# Shaping a nanobody interface with Pam3 gp18

The starting design is a 125-residue nanobody (VHH) directed at the cyanophage baseplate Pam3 plug gp18 domain-containing protein. All structures and outcomes here come from computation, not measurement.

Target sequence: MNISEIPLSADNQNFAITIAGTAYRMRLVWRDAFWCLDLLNGDQTSIALSLPLLAGADLLAPYAYLNLGFSMFVNSDTEGQENPTKTDLGIYSHLYVVTE

Starting design: EVQLVESGGGVVQPGGSLRLSCAASGFTLRRYFMSWVRQAPGKGPEWVSSILYFTDITLYADSVKGRFTISRDNSKNTLYLQMNSLRPEDTALYYCARDKVVRLGEPLDNMIDHSSQGTLVTVSS

Predicted structure:
């Protein structure tokens, strides 16, 4: 099991990323009350859209049937805080990818 | 000096329970991703469970979900693995580890920062 942080900033962002040797594209957008993540294939076709960055479970659990080979979790440096806030993403809250 | 010392292994019947402990010294356990790993005779290491820093978010391998529970006691700086409904295939050397977390895209030479020596769990009738 490998745990890696996906470096983020507290801004809407769109970037290419390689996870376990496979190319993807990620987009993050703040939507009123929480951050949302889009995961796309390297050719930009959709895998999972508008995943809310919520603490407590694998963000990709609804997509387990795709067998992507990794899990994603958010965690906060502030004890008792659950979800990333508009201003703390990548600073005091973090997105992790877990590969086996 | 960082140290992890595990205990609680032994021989147990199928369907039985054991609780493993892992005492940490030289660092504050709740500040790190912590894992239990097992190695069956003649096999490579197999990840069992992890607990995330500060929060009580827990992760489990499919083979142990619903049977094993990872926890920690911050006042004792100790990590636990409660193992219920044990099966013969759970027989292995169990050790705890402090996981290494790197930024994605950086070289990943070693994914375990520190580990304990291990305690043997044998499940047989």
């Amino acid at each position: 099991m490998n745990i890696s942080e996906i470096p983020l900033s507290a801004d809407n962002q769109n970037f290419a990323i390689t996870i376990a040797g496979t190319a993807y594209r990620m987009r993050l957008v703040w939507r009123d009350a929480f951050w949302c993540l889009d995961l796309l294939n390297g050719d930009q076709t959709s895998i999972a859209l508008s995943l809310p960055l919520l603490a407590g479970a694998d963000l990709l659990a609804p997509y387990a049937y795709l067998n992507l080979g990794f899990s994603m979790f958010v965690n906060s440096d502030t004890e008792g805080q659950e979800n990333p806030t508009k201003t703390d993403l990548g600073i005091y809250s973090h997105l992790y990818v877990v590969t086996e | 000096e960082v140290q992890l010392v595990e205990s609680g292994g032994g021989v147990v019947q199928p369907g039985g329970s054991l609780r493993l402990s892992c005492a940490a010294s030289g660092f504050t356990l709740r500040r790190y991703f912590m894992s239990w790993v097992r190695q069956a005779p003649g096999k490579g290491p197999e990840w069992v469970s992890s607990i995330l820093y500060f929060t009580d978010i827990t992760l489990y391998a499919d083979s142990v979900k619903g049977r094993f529970t990872i926890s920690r006691d911050n006042s004792k700086n100790t990590l636990y693995l409660q193992m219920n409904s044990l099966r013969p295939e759970d027989t292995a050397l169990y050790y705890c580890a402090r996981d290494k977390v790197v930024r994605l895209g950086e070289p990943l030479d070693n994914m375990i920062d520190h580990s304990s020596q291990g305690t043997l769990v044998t499940v047989s009738s």

Residues are numbered sequentially along each chain, not by an antibody scheme. Binder residues V101 to L104 lie along the target's N-terminal strand, with V102 and L104 making backbone hydrogen bonds to target E5. Binder F33 and Y53 rest against target Y96, binder I57 and L59 meet target F73, and binder R30 forms a salt bridge with target E79. Each step mutates the running best binder, initially this design.

## Step 1: Y53F+V102N

Binder Y53 packs against and hydrogen-bonds to target Y96, and its backbone bonds to target N75. Binder V102 pairs with the backbone of target E5. The Y53F+V102N variant is predicted to bind about as well as the running best, which stays unchanged.

F53 lies against target N75 and Y96 without the hydrogen bonds, while N102 adds a backbone bond to target I3. The loss and gain may offset each other.

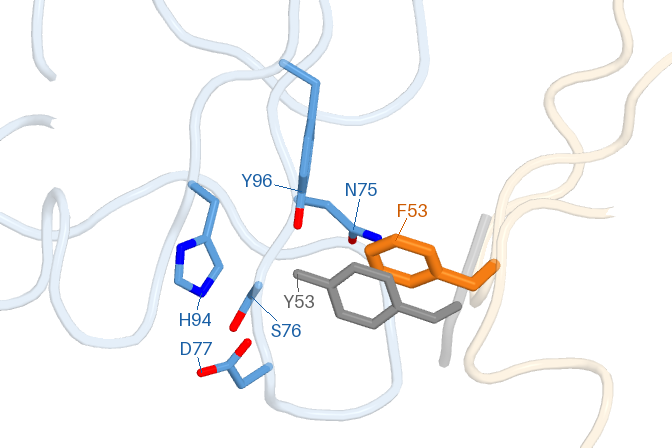
Y53F beside target N75, D77 and Y96, with the old side chain gray, the new one orange and target residues blue. These views use one predicted model apiece and draw its polar contacts as dashes; some don't hold up in repeat predictions, and the text doesn't count them.

## Step 2: F54N+R103Y

Binder F54 only grazes target S76, D77 and E79, and binder R103 rests on target P7. The predicted binding verdict for F54N+R103Y is an improvement, and both mutations carry forward.

N54 hydrogen-bonds to the backbone of target D77, and Y103 covers target E5 as well as P7, although binder D99 leaves target I3. A small amide plausibly suits the polar loop, and a ring offers a broad packing surface. Either mutation could supply the gain.

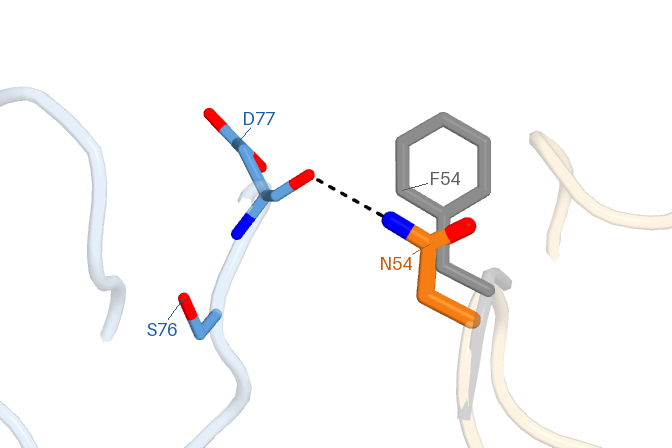
F54N beside target S76 and D77.

## Step 3: N54T+I57Q

Binder N54 bonds to the backbone of target D77, and binder I57 sits against target G56 and F73. Judged against the running best, the computed effect of N54T+I57Q is a large reduction in binding, and the pair is dropped.

The variant cannot be placed reliably, so its contacts are unknown. Threonine may not reach the loop backbone, and glutamine may be too polar beside target F73.

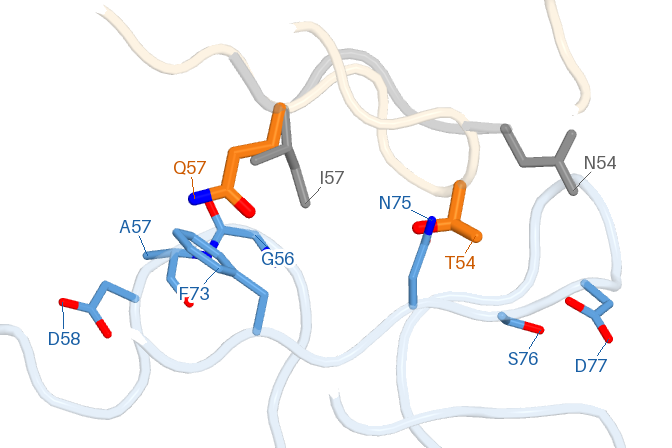
N54T+I57Q overlaid on the earlier design's pose, near target G56, F73 and D77.

## Step 4: R30G+Y103R

Binder R30 lies against target E79 in a salt bridge, and binder Y103 spans target E5 and P7. Adding R30G+Y103R is expected to make binding weaker, so the running best stands.

G30 has no stable target contact, and R103 reaches only target P7. Losing the charge pair, the packing on target E5, or both probably accounts for the decline.

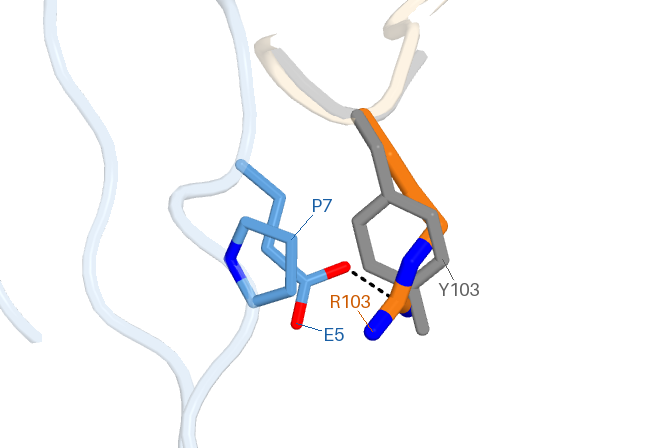
Y103R beside target E5 and P7.

## Step 5: S50I+I57Y

In the running best, binder S50 just brushes target M1, while binder I57 contacts target G56 and F73. The S50I+I57Y variant is predicted to bind more tightly and becomes the running best.

I50 nestles against target M1 and I3. Y57 lies on target G56 and A57 and hydrogen-bonds to the backbone of D58. Binder R31 also gains a salt bridge to target E79, and binder F33 reaches target F73. Hydrophobic burial and the new polar contacts may both help, but their shares cannot be separated.

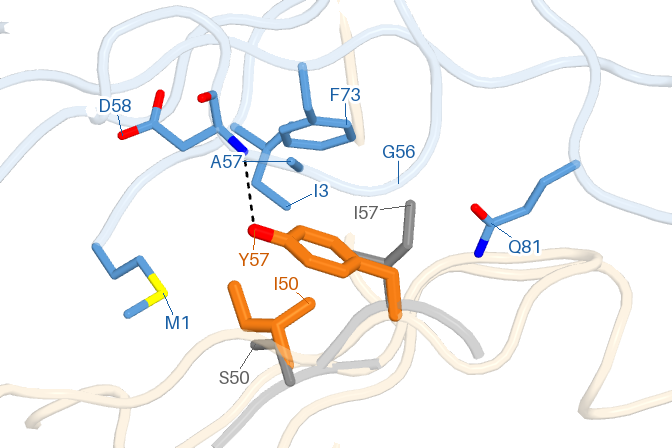
S50I+I57Y among target M1, I3, G56, A57, D58 and F73.

## Step 6: L59N+Y103N

Binder L59 now makes only glancing contact with target F73 and V98, and binder Y103 covers target E5 and P7. For L59N+Y103N, the modelled verdict is much worse binding, and neither mutation is kept.

N59 meets target M1, and N103 retains only target P7. Binder D99 regains target I3, but binder F33, I50 and Y57 lose their packing on target F73, I3 and A57, respectively. Replacing larger, less polar side chains with small amides seems to loosen packing beyond the mutated sites.

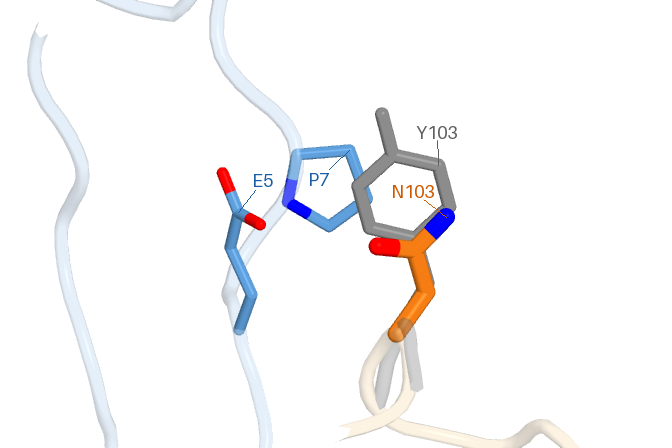
Y103N beside target E5 and P7.

## Step 7: Y53R+Y103R

Binder Y53 packs against target N75 and Y96 and hydrogen-bonds to both and to D77. Binder Y103 rests on target E5 and P7. Relative to the running best, the predicted effect of Y53R+Y103R is reduced binding, so both tyrosines stay.

R53 hydrogen-bonds to target N75 and Y96 and forms a salt bridge with D77, but the ring's packing is gone. R103 gives up target E5, and binder Y57 trades its bond to target D58 for contact with F73. The new charge pair apparently cannot repay these losses.

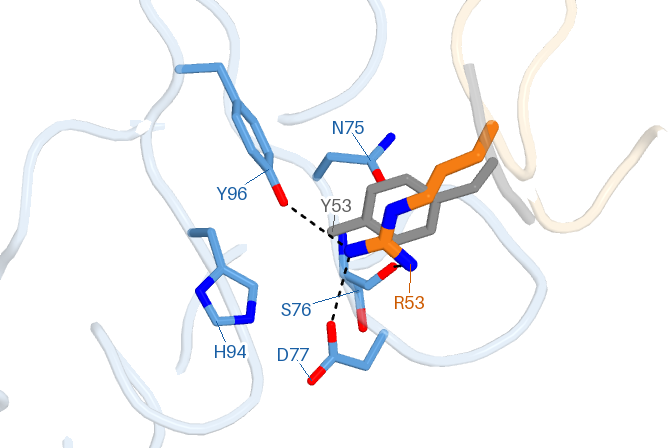
Y53R beside target N75, D77 and Y96.

## Step 8: V101L

Binder V101 sits among target I3, S4 and Y96. Adding V101L is expected to make binding far weaker, and valine is retained.

No dependable pose emerges, but as the only mutation, V101L is responsible. Leucine is longer and branches farther from the backbone, which suggests a snug site fitted to valine's shape.

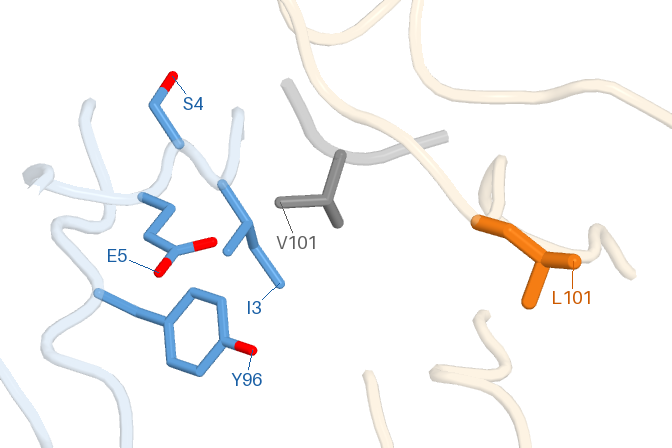
V101L overlaid on the earlier design's pose, near target I3, S4, E5 and Y96.

## Step 9: R30K+Y53I

Binder R30 both packs and pairs its charge with target E79, while binder Y53 engages target N75, D77 and Y96. The R30K+Y53I variant is predicted to bind less tightly than the running best and is set aside.

K30 preserves the salt bridge, but I53 hardly reaches target N75 and Y96. Binder N54 and Y57 also lose their bonds to the backbones of target D77 and D58. The contacts make position 53 the likelier cause, though lysine may contribute.

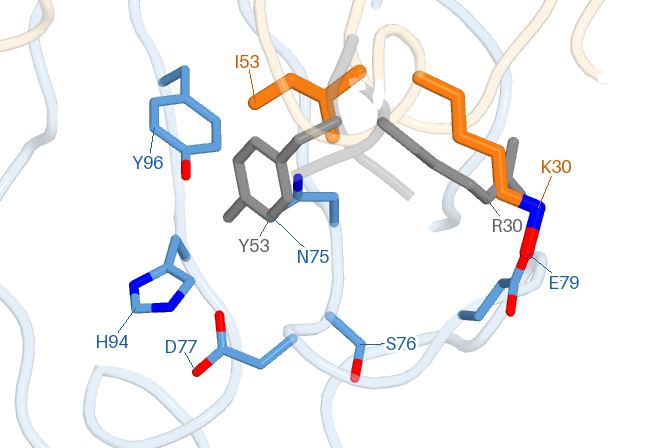
R30K+Y53I near target N75, D77, E79 and Y96.

## Step 10: L52I+Y53T

Binder L52 leans on target F73, next to binder Y53 and its bonds to target N75, D77 and Y96. The computed verdict on L52I+Y53T is worsened binding, leaving the running best in place.

I52 still meets target F73, whereas T53 only skims target N75. Among other shifts, binder N54 again loses its bond to target D77. Threonine is probably too short to stand in for tyrosine despite its hydroxyl, although a cost from L52I cannot be excluded.

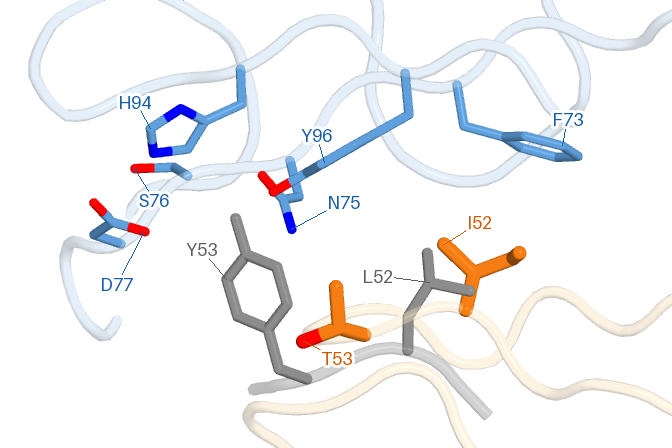
L52I+Y53T near target F73, N75, D77 and Y96.

## Step 11: V102P

Binder V102 holds target E5 through a backbone-to-backbone hydrogen bond. Judged against the running best, the predicted effect of V102P on binding is an improvement, and the proline carries forward.

P102 keeps that bond, which it can accept through its carbonyl despite having no backbone NH. Binder L52, Y53 and Y57 gain packing on target N75, D77 and F73, respectively, while binder M111 leaves target N2. The local contact does not explain the gain; proline may restrain the loop in a suitable shape.

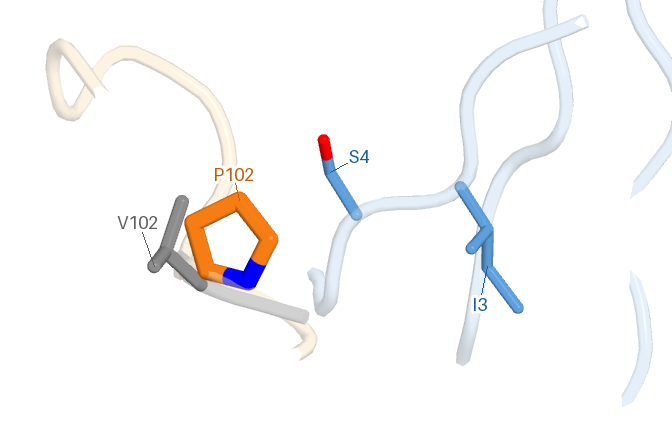
V102P beside target I3 and S4.

## Step 12: V101Y

Binder V101, now next to proline, still contacts target I3, S4 and Y96. Adding V101Y is expected to weaken binding greatly, so it is not adopted.

The variant has no trustworthy placement on the target. As with leucine, excess bulk is a reasonable explanation.

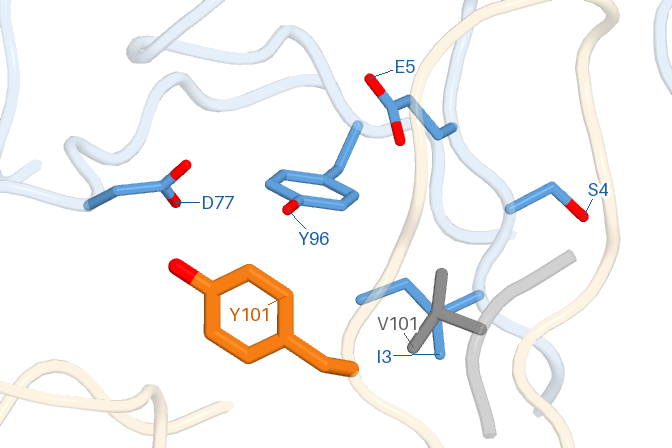
V101Y overlaid on the earlier design's pose, near target I3, S4, D77 and Y96.

## Step 13: L52M+Y53M

Binder L52 touches target F73 and N75, and binder Y53 both packs and hydrogen-bonds with target N75, D77 and Y96. The L52M+Y53M variant is predicted to bind less tightly than the running best and is discarded.

M52 retains only target N75. M53 keeps the backbone bond to target N75 and touches D77, but loses Y96 and the side-chain hydrogen bonds. Binder Y57 also loses its bond to target D58. Flexible methionines seem to reproduce only part of the original fit.

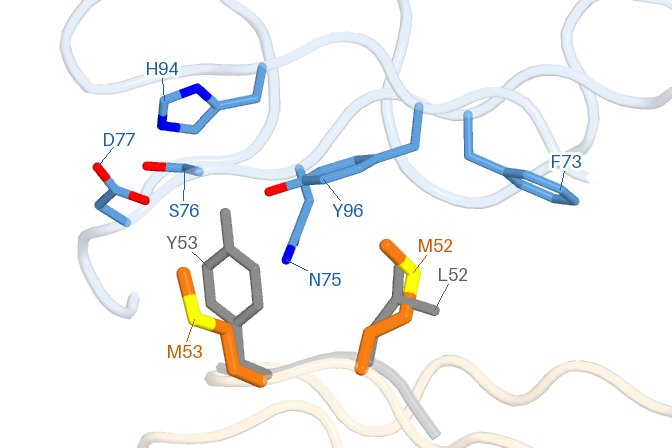
L52M+Y53M near target F73, N75, D77 and Y96.

## Step 14: V101W

The mutation replaces binder V101, seated against target I3, S4 and Y96, with tryptophan. The modelled verdict for V101W is sharply worsened binding, and valine remains.

There is no reliable pose from which to read contacts. Leucine, tyrosine and tryptophan differ in chemistry but all exceed valine in size, consistent with limited room here.

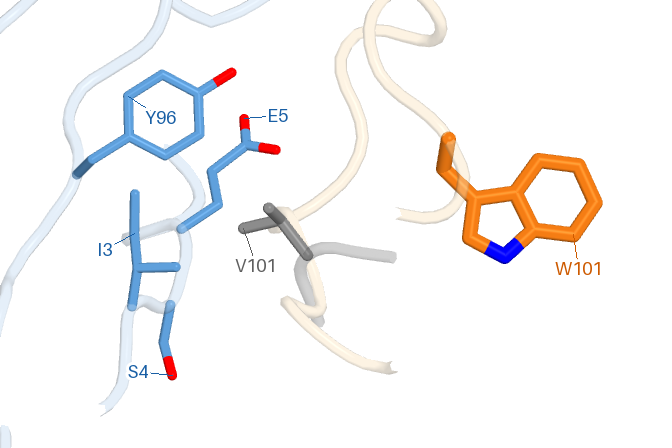
V101W overlaid on the earlier design's pose, near target I3, S4, E5 and Y96.

## Step 15: Y53F+P102N

Binder Y53 bonds to target N75, D77 and Y96, and binder P102 to the backbone of target E5. Against the running best, the computed effect of Y53F+P102N is a large reduction in binding, and neither mutation is kept.

The pose shifts. N102 keeps the bond to target E5, but F53 scarcely meets target N75. Despite some new packing elsewhere, binder R31 loses its salt bridge to target E79, and binder N54 its bond to target D77.

The same two residues are roughly neutral in step 1. Here, however, asparagine displaces a favorable proline, and the tyrosine hydroxyl belongs to a fuller network, so there is probably more to lose.

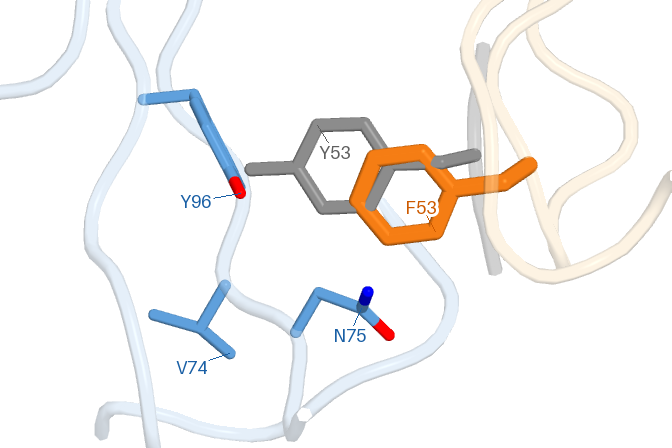
Y53F near target V74, N75 and Y96, with the old binder overlaid on the new pose.

## Step 16: R30K+I50E

Binder R30 forms a salt bridge with target E79, and binder I50 lies against target M1 and I3. Adding R30K+I50E is expected to make binding weaker, so the running best is unchanged.

K30 maintains the salt bridge, while E50 keeps target I3 but loses M1. Binder L59 and D62 lose packing on target F73 and E100, respectively. A charge beside hydrophobic residues is a plausible cost, although I50E is not tested alone.

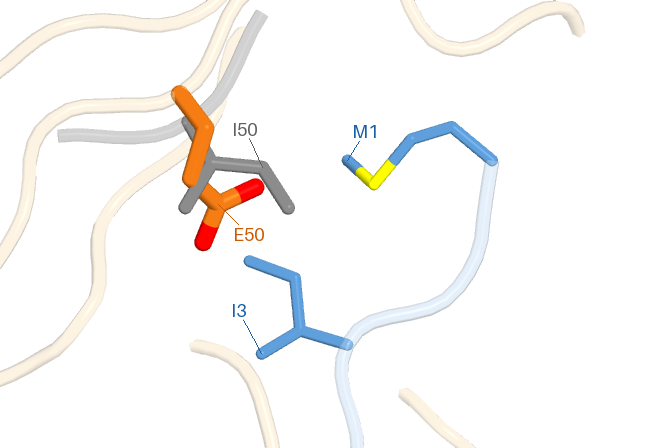
I50E beside target M1 and I3.

## What this target wants from a binder

The best design overall comes from step 11 and carries S50I+F54N+I57Y+V102P+R103Y. It is predicted to bind far better than the start, with a confidently modelled interface.

Final design: EVQLVESGGGVVQPGGSLRLSCAASGFTLRRYFMSWVRQAPGKGPEWVSIILYNTDYTLYADSVKGRFTISRDNSKNTLYLQMNSLRPEDTALYYCARDKVPYLGEPLDNMIDHSSQGTLVTVSS

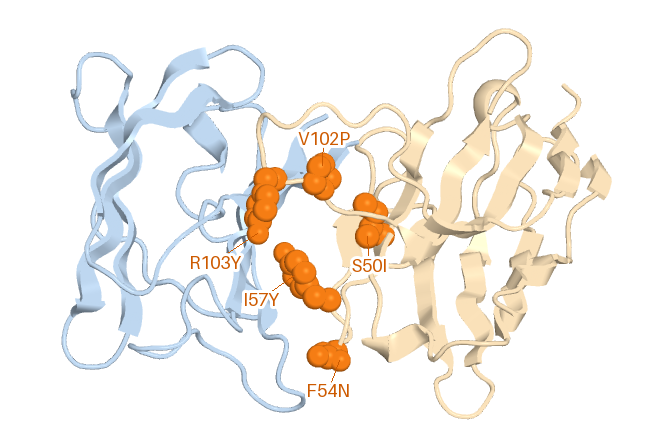
The final complex, with the target pale blue, the binder pale orange and side chains that differ from the start as orange spheres.

Along the target's N-terminal strand, the predictions favor backbone pairing with target E5 through binder P102 and L104, a compact valine at binder position 101, and an aromatic ring at 103 over target E5 and P7. Hydrophobic binder residues F33, W47 and I50 cover the patch formed by target M1 and I3.

Across the rest of the site, they favor binder Y53 for packing and hydrogen bonding with target N75, D77 and Y96. Binder N54 and Y57 supply hydrogen bonds to target loop backbones, binder L52 and L59 cover target F73, and binder R30 and R31 offer positive charge to target E79.

The predictions argue against enlarging binder position 101, giving up the tyrosines at 53 and 103, putting a charge at 50, or placing polar amides at 57 and 59. Only the preferences at 101 and 102 rest on single mutations; the others are inferred from paired changes and modelled contacts.